Side-chain changes in a minibinder against a DUF86 domain-containing protein

The site on this DUF86 domain-containing protein from Gammaproteobacteria posed a problem of mixed chemistry: its helices presented nonpolar side chains among arginines, glutamates and small polar residues, and an 85-residue minibinder had to accommodate them side by side. Nothing was tested at the bench; all structures and effects on binding were computed.

Target sequence: MTELQRRLQQAPWSRFEQRAAERTLQVLIESCIGLAKHWAKKETGMASNEALTAFNRLVEKGVIDKSTPWRKVIGLRNALVHDYLEVDPVIVHDVIAPDYHQALIEFARSGIKALG

Starting binder: SDELVERLRRMSPEELMEYLEEQFERLEEVAPEALGVYRALYRFLRALRRELPPDGEAEEVLQEFFIALIEDAAEIIEEAEEESS

Predicted structure:
Amino acid sequence: MTELQRRLQQAPWSRFEQRAAERTLQVLIESCIGLAKHWAKKETGMASNEALTAFNRLVEKGVIDKSTPWRKVIGLRNALVHDYLEVDPVIVHDVIAPDYHQALIEFARSGIKALG
Amino acid sequence: SDELVERLRRMSPEELMEYLEEQFERLEEVAPEALGVYRALYRFLRALRRELPPDGEAEEVLQEFFIALIEDAAEIIEEAEEESS
């Protein structure tokens, strides 16, 4: 378990700790989208204007598998950016965030090495 | 993207890392409970960077990760400073 995942499982969360967790998840998702676009362009020669297209091209090339539901990850980013609905912080921190953080971290590691 | 992001993009990698460390010092002063999450992500990205050659596409992508992290940390710092005034 990474130090990031350990921090996210601590309770109780202060308002600033909760906000930092949500913002870093948002940062990680946005960064992985940008990485996916670079990686997919390297693999296919085609620019991907939309995030989901980039991830799908990487799956089609066989460089990532289908196990991560990227459509839902992108949807989570949209919810975090707008922040129009309150999200139960326990659900985010205990259920959603650890699974998504692990998948995003592994994707970033793989993509950075593939570009490097 | 605002004036901060454009300024960060003009920085060298070394300047950007120094700026990030300064933001963490400020964050520790005003909202120390948030620091751990930001440091954890920072350490992960830094470890990835150390495995790469100094120039190239991967380094450019990582630079954008650090800029995004700094921008979000700056918003938390600003929010915390407003509440403490």

The binder met the target mainly through its third and fourth helices. Each step was made on, and compared with, the best design up to that point, called the parent sequence.

1. Gly36Asp, Tyr38Leu and Glu79Asp in the binder were together predicted to weaken binding. On helix 3, Tyr38 had rested against target Ala20 and Thr24, whereas leucine reached only Ala20; position 36 made no lasting contact in either form. On helix 4, the shorter Asp79 kept the salt bridge to target Arg19 but lost the accompanying packing. Reduced packing may explain the result, though no single change could be blamed. None was kept.

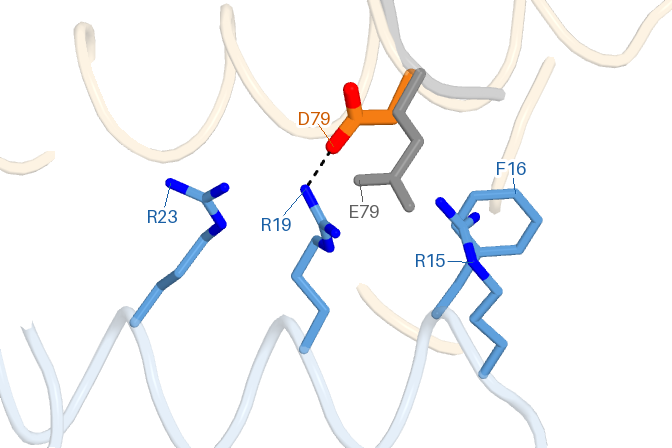
Glu79Asp near target Arg19 and Arg23, with the old side chain in gray, the new one in orange and target residues in blue. In every panel, a dashed line is a polar contact in that particular model; the text counts only contacts that most of the models share.

2. The Glu33Asp, Leu41Ala and Phe44Tyr form of the binder was modelled to grip the target far less tightly. On helix 3, Glu33 had hydrogen-bonded to target Ser14, Leu41 had grazed target Thr24 and Leu28, and Phe44 had lain against target Ile105, Ala108 and Arg109. The variant could not be placed reliably and was dropped. A shortened acid, a cavity or a buried hydroxyl could each have contributed.

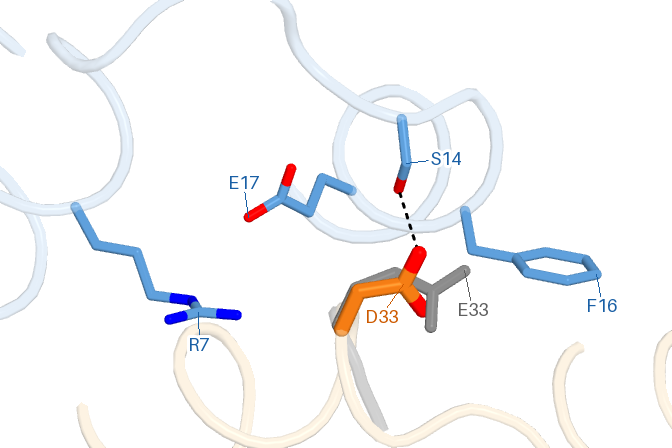
Glu33Asp beside target Ser14, Phe16 and Glu17.

3. Leu48Asn, Ala58Trp and Glu83Phe were expected to weaken the complex greatly. Binder Leu48 had touched target Arg109, Ala58 had sat against target Leu115, and Glu83 had paired with target Arg15. No dependable binding geometry emerged. Crowding by tryptophan was plausible, but could not be separated from the removal of a nonpolar side chain and a charge. The parent sequence stood.

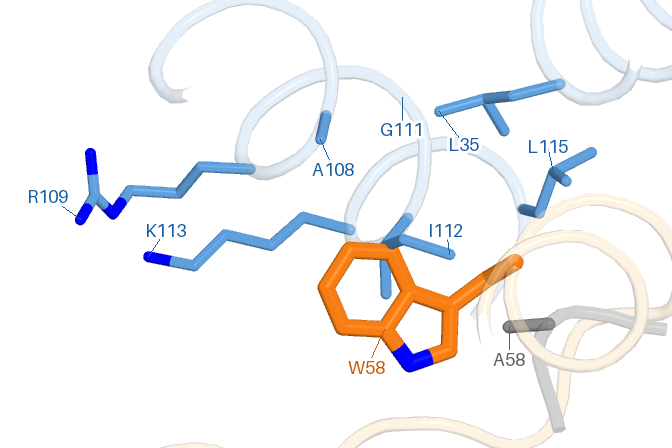
Ala58Trp, overlaid on the parent sequence's pose, near target Ile112 and Leu115.

4. Predicted binding under Ala34Leu was impaired. This helix 3 alanine had lightly brushed target Phe16, Glu17 and Ala20. Leucine may have needed more room than the gap offered, although the variant's position on the target was too uncertain to show this. Alanine was retained.

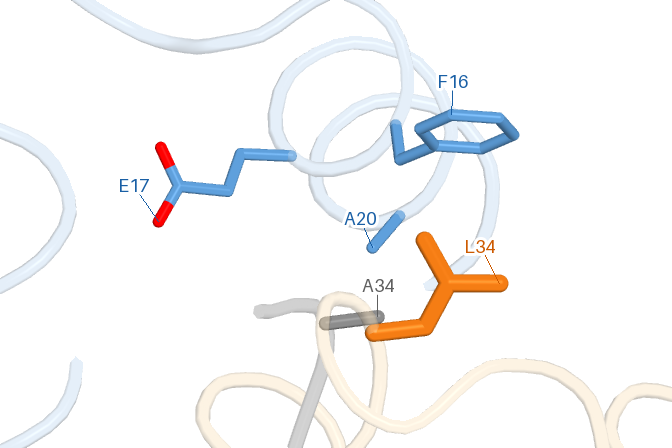
Ala34Leu facing target Phe16, Glu17 and Ala20.

5. Due to Asp72Ala, the modelled interaction was greatly reinforced. Asp72, on helix 4, had contacted target Arg23 and Val27 and formed a salt bridge with the arginine; alanine only skimmed both. Binder Ala58 also gained contacts with target Ile112 and Gly116. Stripping water from a carboxylate beside a valine may have cost more than the salt bridge returned. The change was carried forward.

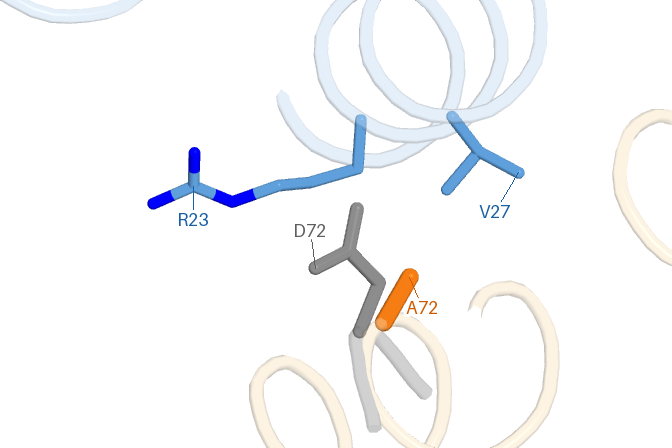
Asp72Ala opposite target Arg23 and Val27.

6. With Ile76Val, the binder was expected to bind about as tightly. Isoleucine on helix 4 had leaned on target Arg19, while the smaller valine made only glancing contact with target Phe16, Arg19 and Arg23. The extra carbon apparently contributed little, and the parent sequence stayed as it was.

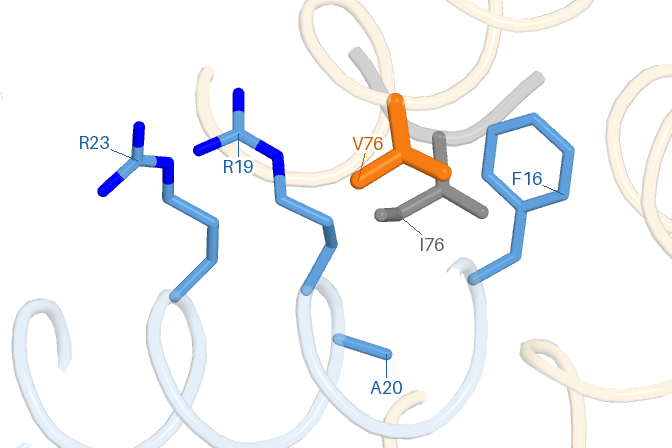
Ile76Val near target Phe16, Arg19 and Arg23.

7. Glu79Leu in the binder left predicted binding essentially as it was. The salt bridge to target Arg19 gave way to faint contact with target Phe16 and Arg19, and several helix 3 contacts shifted. The ion pair seemed dispensable, as solvent-exposed pairs often are. Leucine was not adopted.

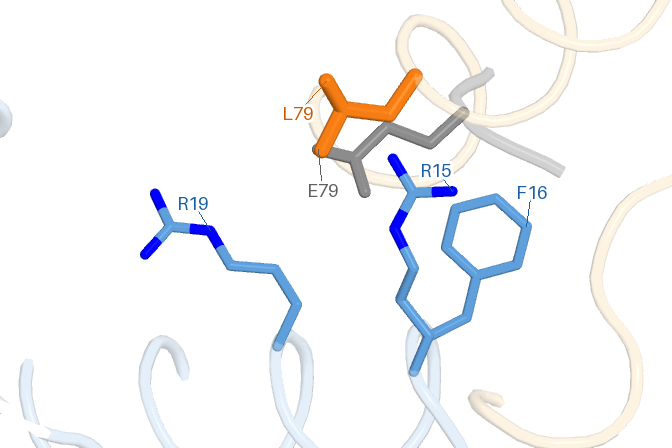
Glu79Leu beside target Arg15, Phe16 and Arg19.

8. The Glu33Asp, Val37Leu and Glu79Phe form was predicted to hold the target less tightly. Binder Asp33 kept the hydrogen bond to target Ser14 but lost contact with target Phe16. Leu37, on helix 3, exchanged target Thr24 for Arg7, Leu8, Ala20 and Ala21, while Phe79 traded a salt bridge for packing against target Phe16 and Arg19. Binder Tyr38 also lost target Thr24. The new contacts evidently did not compensate, and all three changes were discarded.

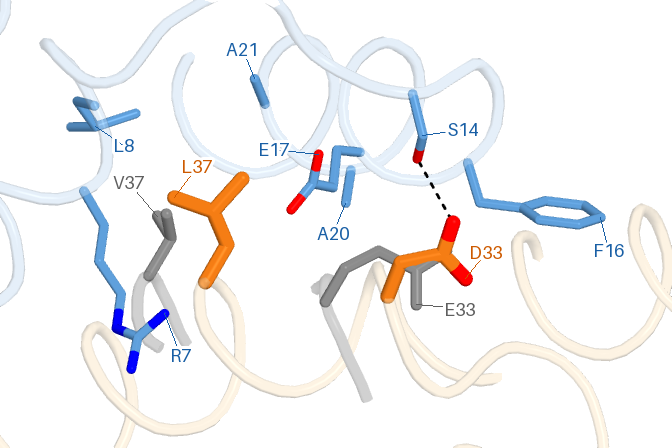
Val37Leu and Glu33Asp among target Arg7, Leu8, Ser14, Phe16 and Ala20.

9. Glu51Trp was expected to weaken the complex. This helix 3 glutamate had formed a salt bridge with target Lys113, whereas tryptophan found no stable partner. Exchanging a complementary charge for an unused aromatic ring was the likely cost, and glutamate stayed.

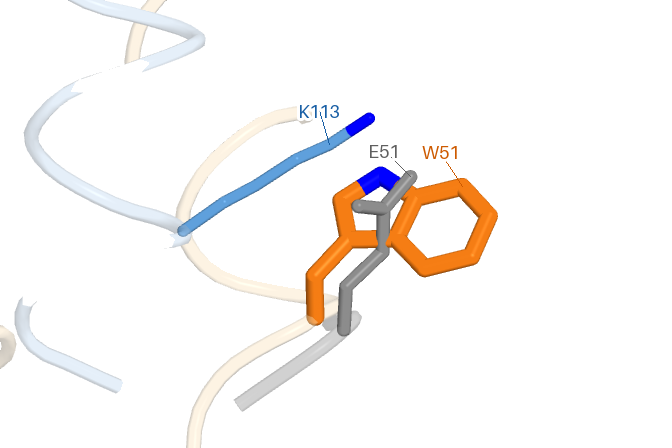
Glu51Trp near target Lys113.

10. Computed binding under Val5Ala was roughly preserved. Neither side chain at this helix 1 position engaged the target, consistent with the lack of effect. The change was not taken up.

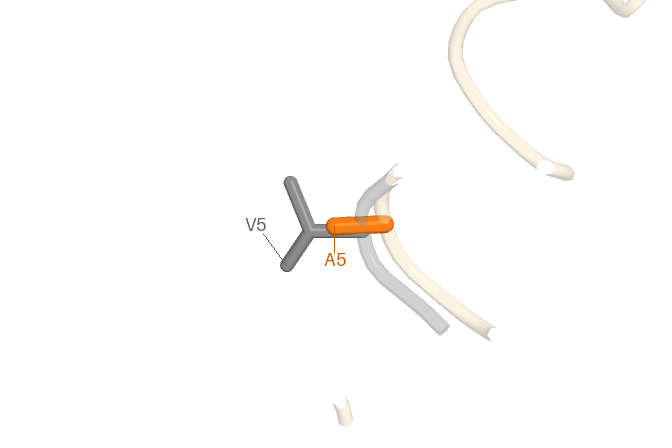
Val5Ala, with no target residue close enough to be drawn.

11. Due to Ala58Asn, the predicted interaction was severely undermined. Ala58, on helix 4, had nestled against target Ile112, Leu115 and Gly116, and the variant had no trustworthy placement. A larger, polar amide probably fitted poorly in this close, nonpolar spot. A size limit would also agree with the tryptophan-containing variant of step 3. Alanine was kept.

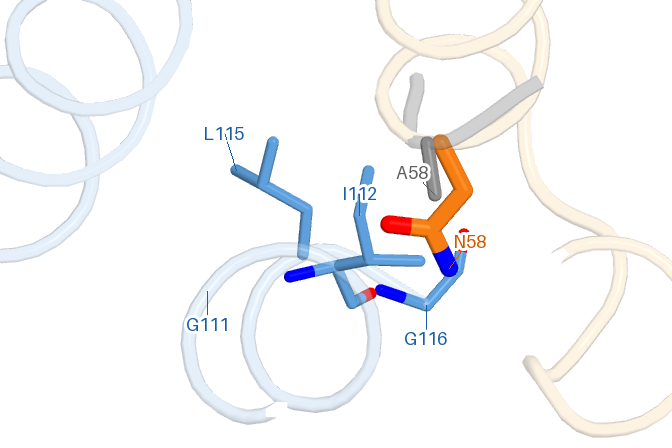
Ala58Asn, overlaid on the parent sequence's pose, beside target Ile112, Leu115 and Gly116.

12. With Ala68Arg, the binder was expected to bind more tightly. Alanine on helix 4 had reached only target Val27; arginine kept that contact and extended to target Glu30 and Ser31. Its aliphatic stem and positive tip plausibly suited this boundary between nonpolar and acidic surface, although no salt bridge was seen. Arg68 entered the parent sequence.

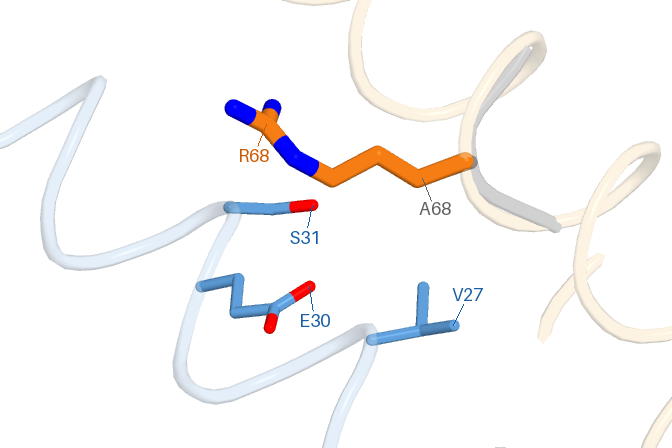
Ala68Arg opposite target Val27, Glu30 and Ser31.

13. Gln23Leu, Val37Pro and Ala47Glu in the binder together strengthened predicted binding. Position 23, on helix 2, had no persistent target contact before or after. Pro37 touched target Ala20 and Thr24 as valine had, while Glu47, on helix 3, formed a salt bridge to target Arg109 where alanine had lacked a partner. Elsewhere, binder Ile76 gained target Phe16, binder Glu79 paired with target Arg23, and binder Arg68 lost target Val27. The bridge to Arg109 was a reasonable explanation, but no variant isolated it. All three changes were carried forward.

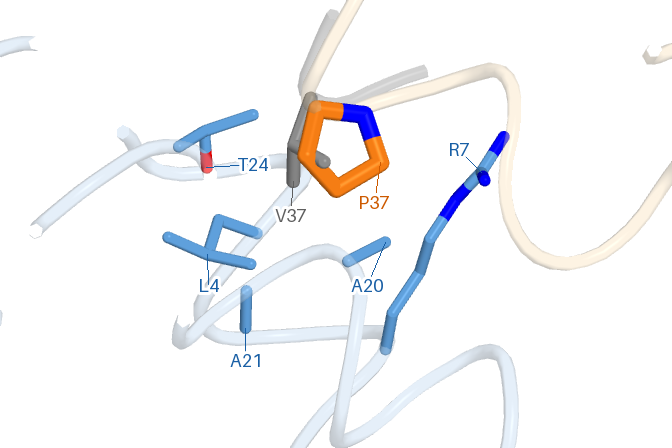
Val37Pro near target Ala20, Ala21 and Thr24.

14. The Leu52Met form was modelled to grip the target about as tightly. From the loop between helices 3 and 4, both side chains lay against target Ile112, suggesting that either nonpolar residue could serve. Leucine remained.

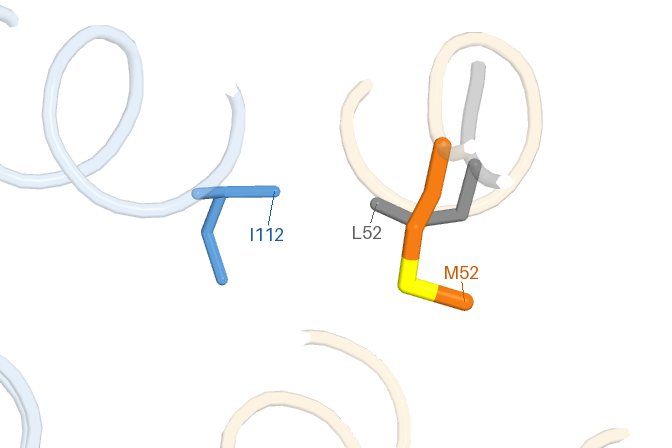
Leu52Met beside target Ile112.

15. Glu79Asp, this time alone, was expected to leave the strength of the complex about unchanged. Aspartate retained the salt bridge to target Arg19 and lost the one to target Arg23. This tolerance echoed step 7 and hinted that the loss in step 1 came from the other changes, although the parent sequence then differed. Glutamate was retained.

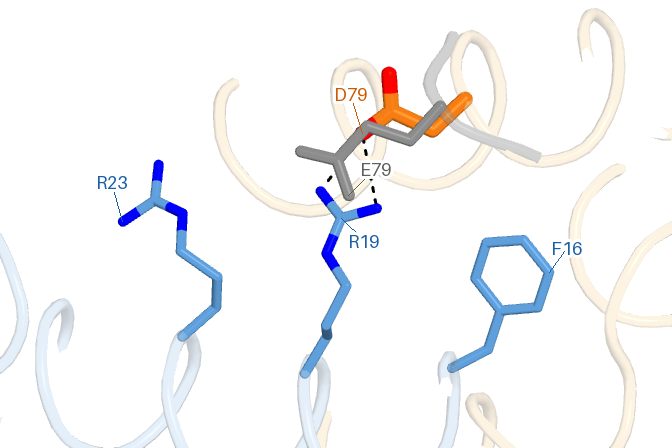
Glu79Asp facing target Phe16, Arg19 and Arg23.

16. Modelled binding under Leu69Trp was impaired. Leucine on helix 4 had scarcely reached target Val27, whereas tryptophan pressed against target Thr24, Val27 and Leu28. However, binder Pro37, Leu41 and Glu79 lost their respective contacts with target Ala20, Val27 and Arg23. The bulky ring may have wedged its neighbours away from the target, and it was not kept.

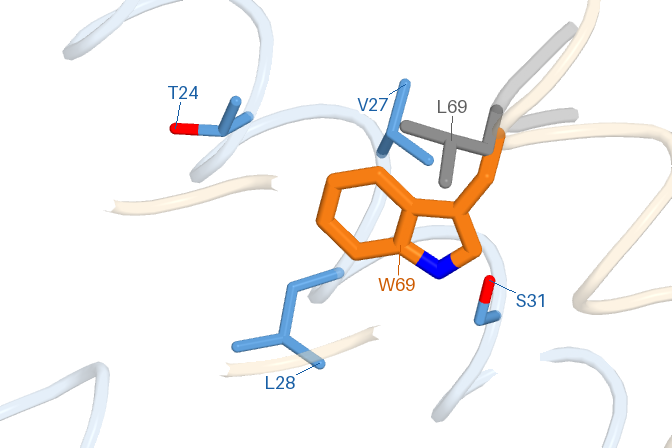
Leu69Trp opposite target Thr24, Val27 and Leu28.

The best design carried Gln23Leu, Val37Pro, Ala47Glu, Ala68Arg and Asp72Ala. It was predicted to bind far better than the starting binder, and its interface was modelled with confidence.

Final binder: SDELVERLRRMSPEELMEYLEELFERLEEVAPEALGPYRALYRFLRELRRELPPDGEAEEVLQEFFIRLIEAAAEIIEEAEEESS

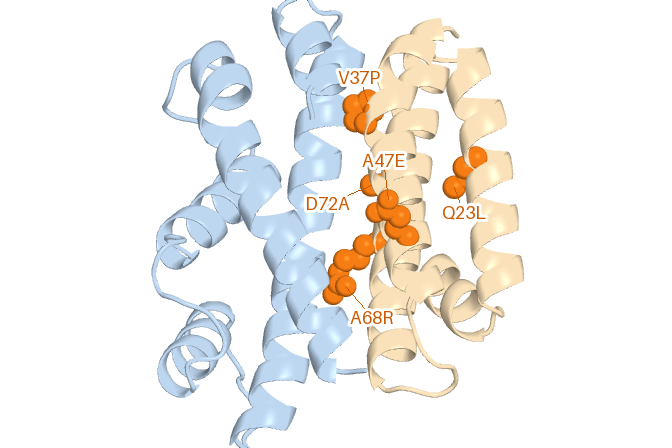
The final complex, with the target in pale blue, the binder in pale orange and side chains that differ from the start as orange spheres.

Overall, the predictions favored two binder helices with a largely nonpolar face and complementary charges around it. On helix 3, Pro37 and Tyr38 covered target Ala20 and Thr24, and the aromatic Phe44 covered target Ile105, Ala108 and Arg109. On helix 4, Val61 and Phe65 met target Leu35, while Ile76 and Ala80 met target Phe16. Most of these roles were read from the structure and not tested singly.

The clearest predicted preferences in the binder were for alanine over aspartate at 72, a long basic side chain at 68, and small residues at 34 and 58. Glutamate was favored at 51 and, less certainly, at 47, near target Lys113 and Arg109. Binder positions 52, 76 and 79 tolerated the single changes tried. The predictions argued against enlarging the close-fitting alanines, putting tryptophan at 51 or 69, and placing an acid against target Val27, even when it supplied a salt bridge.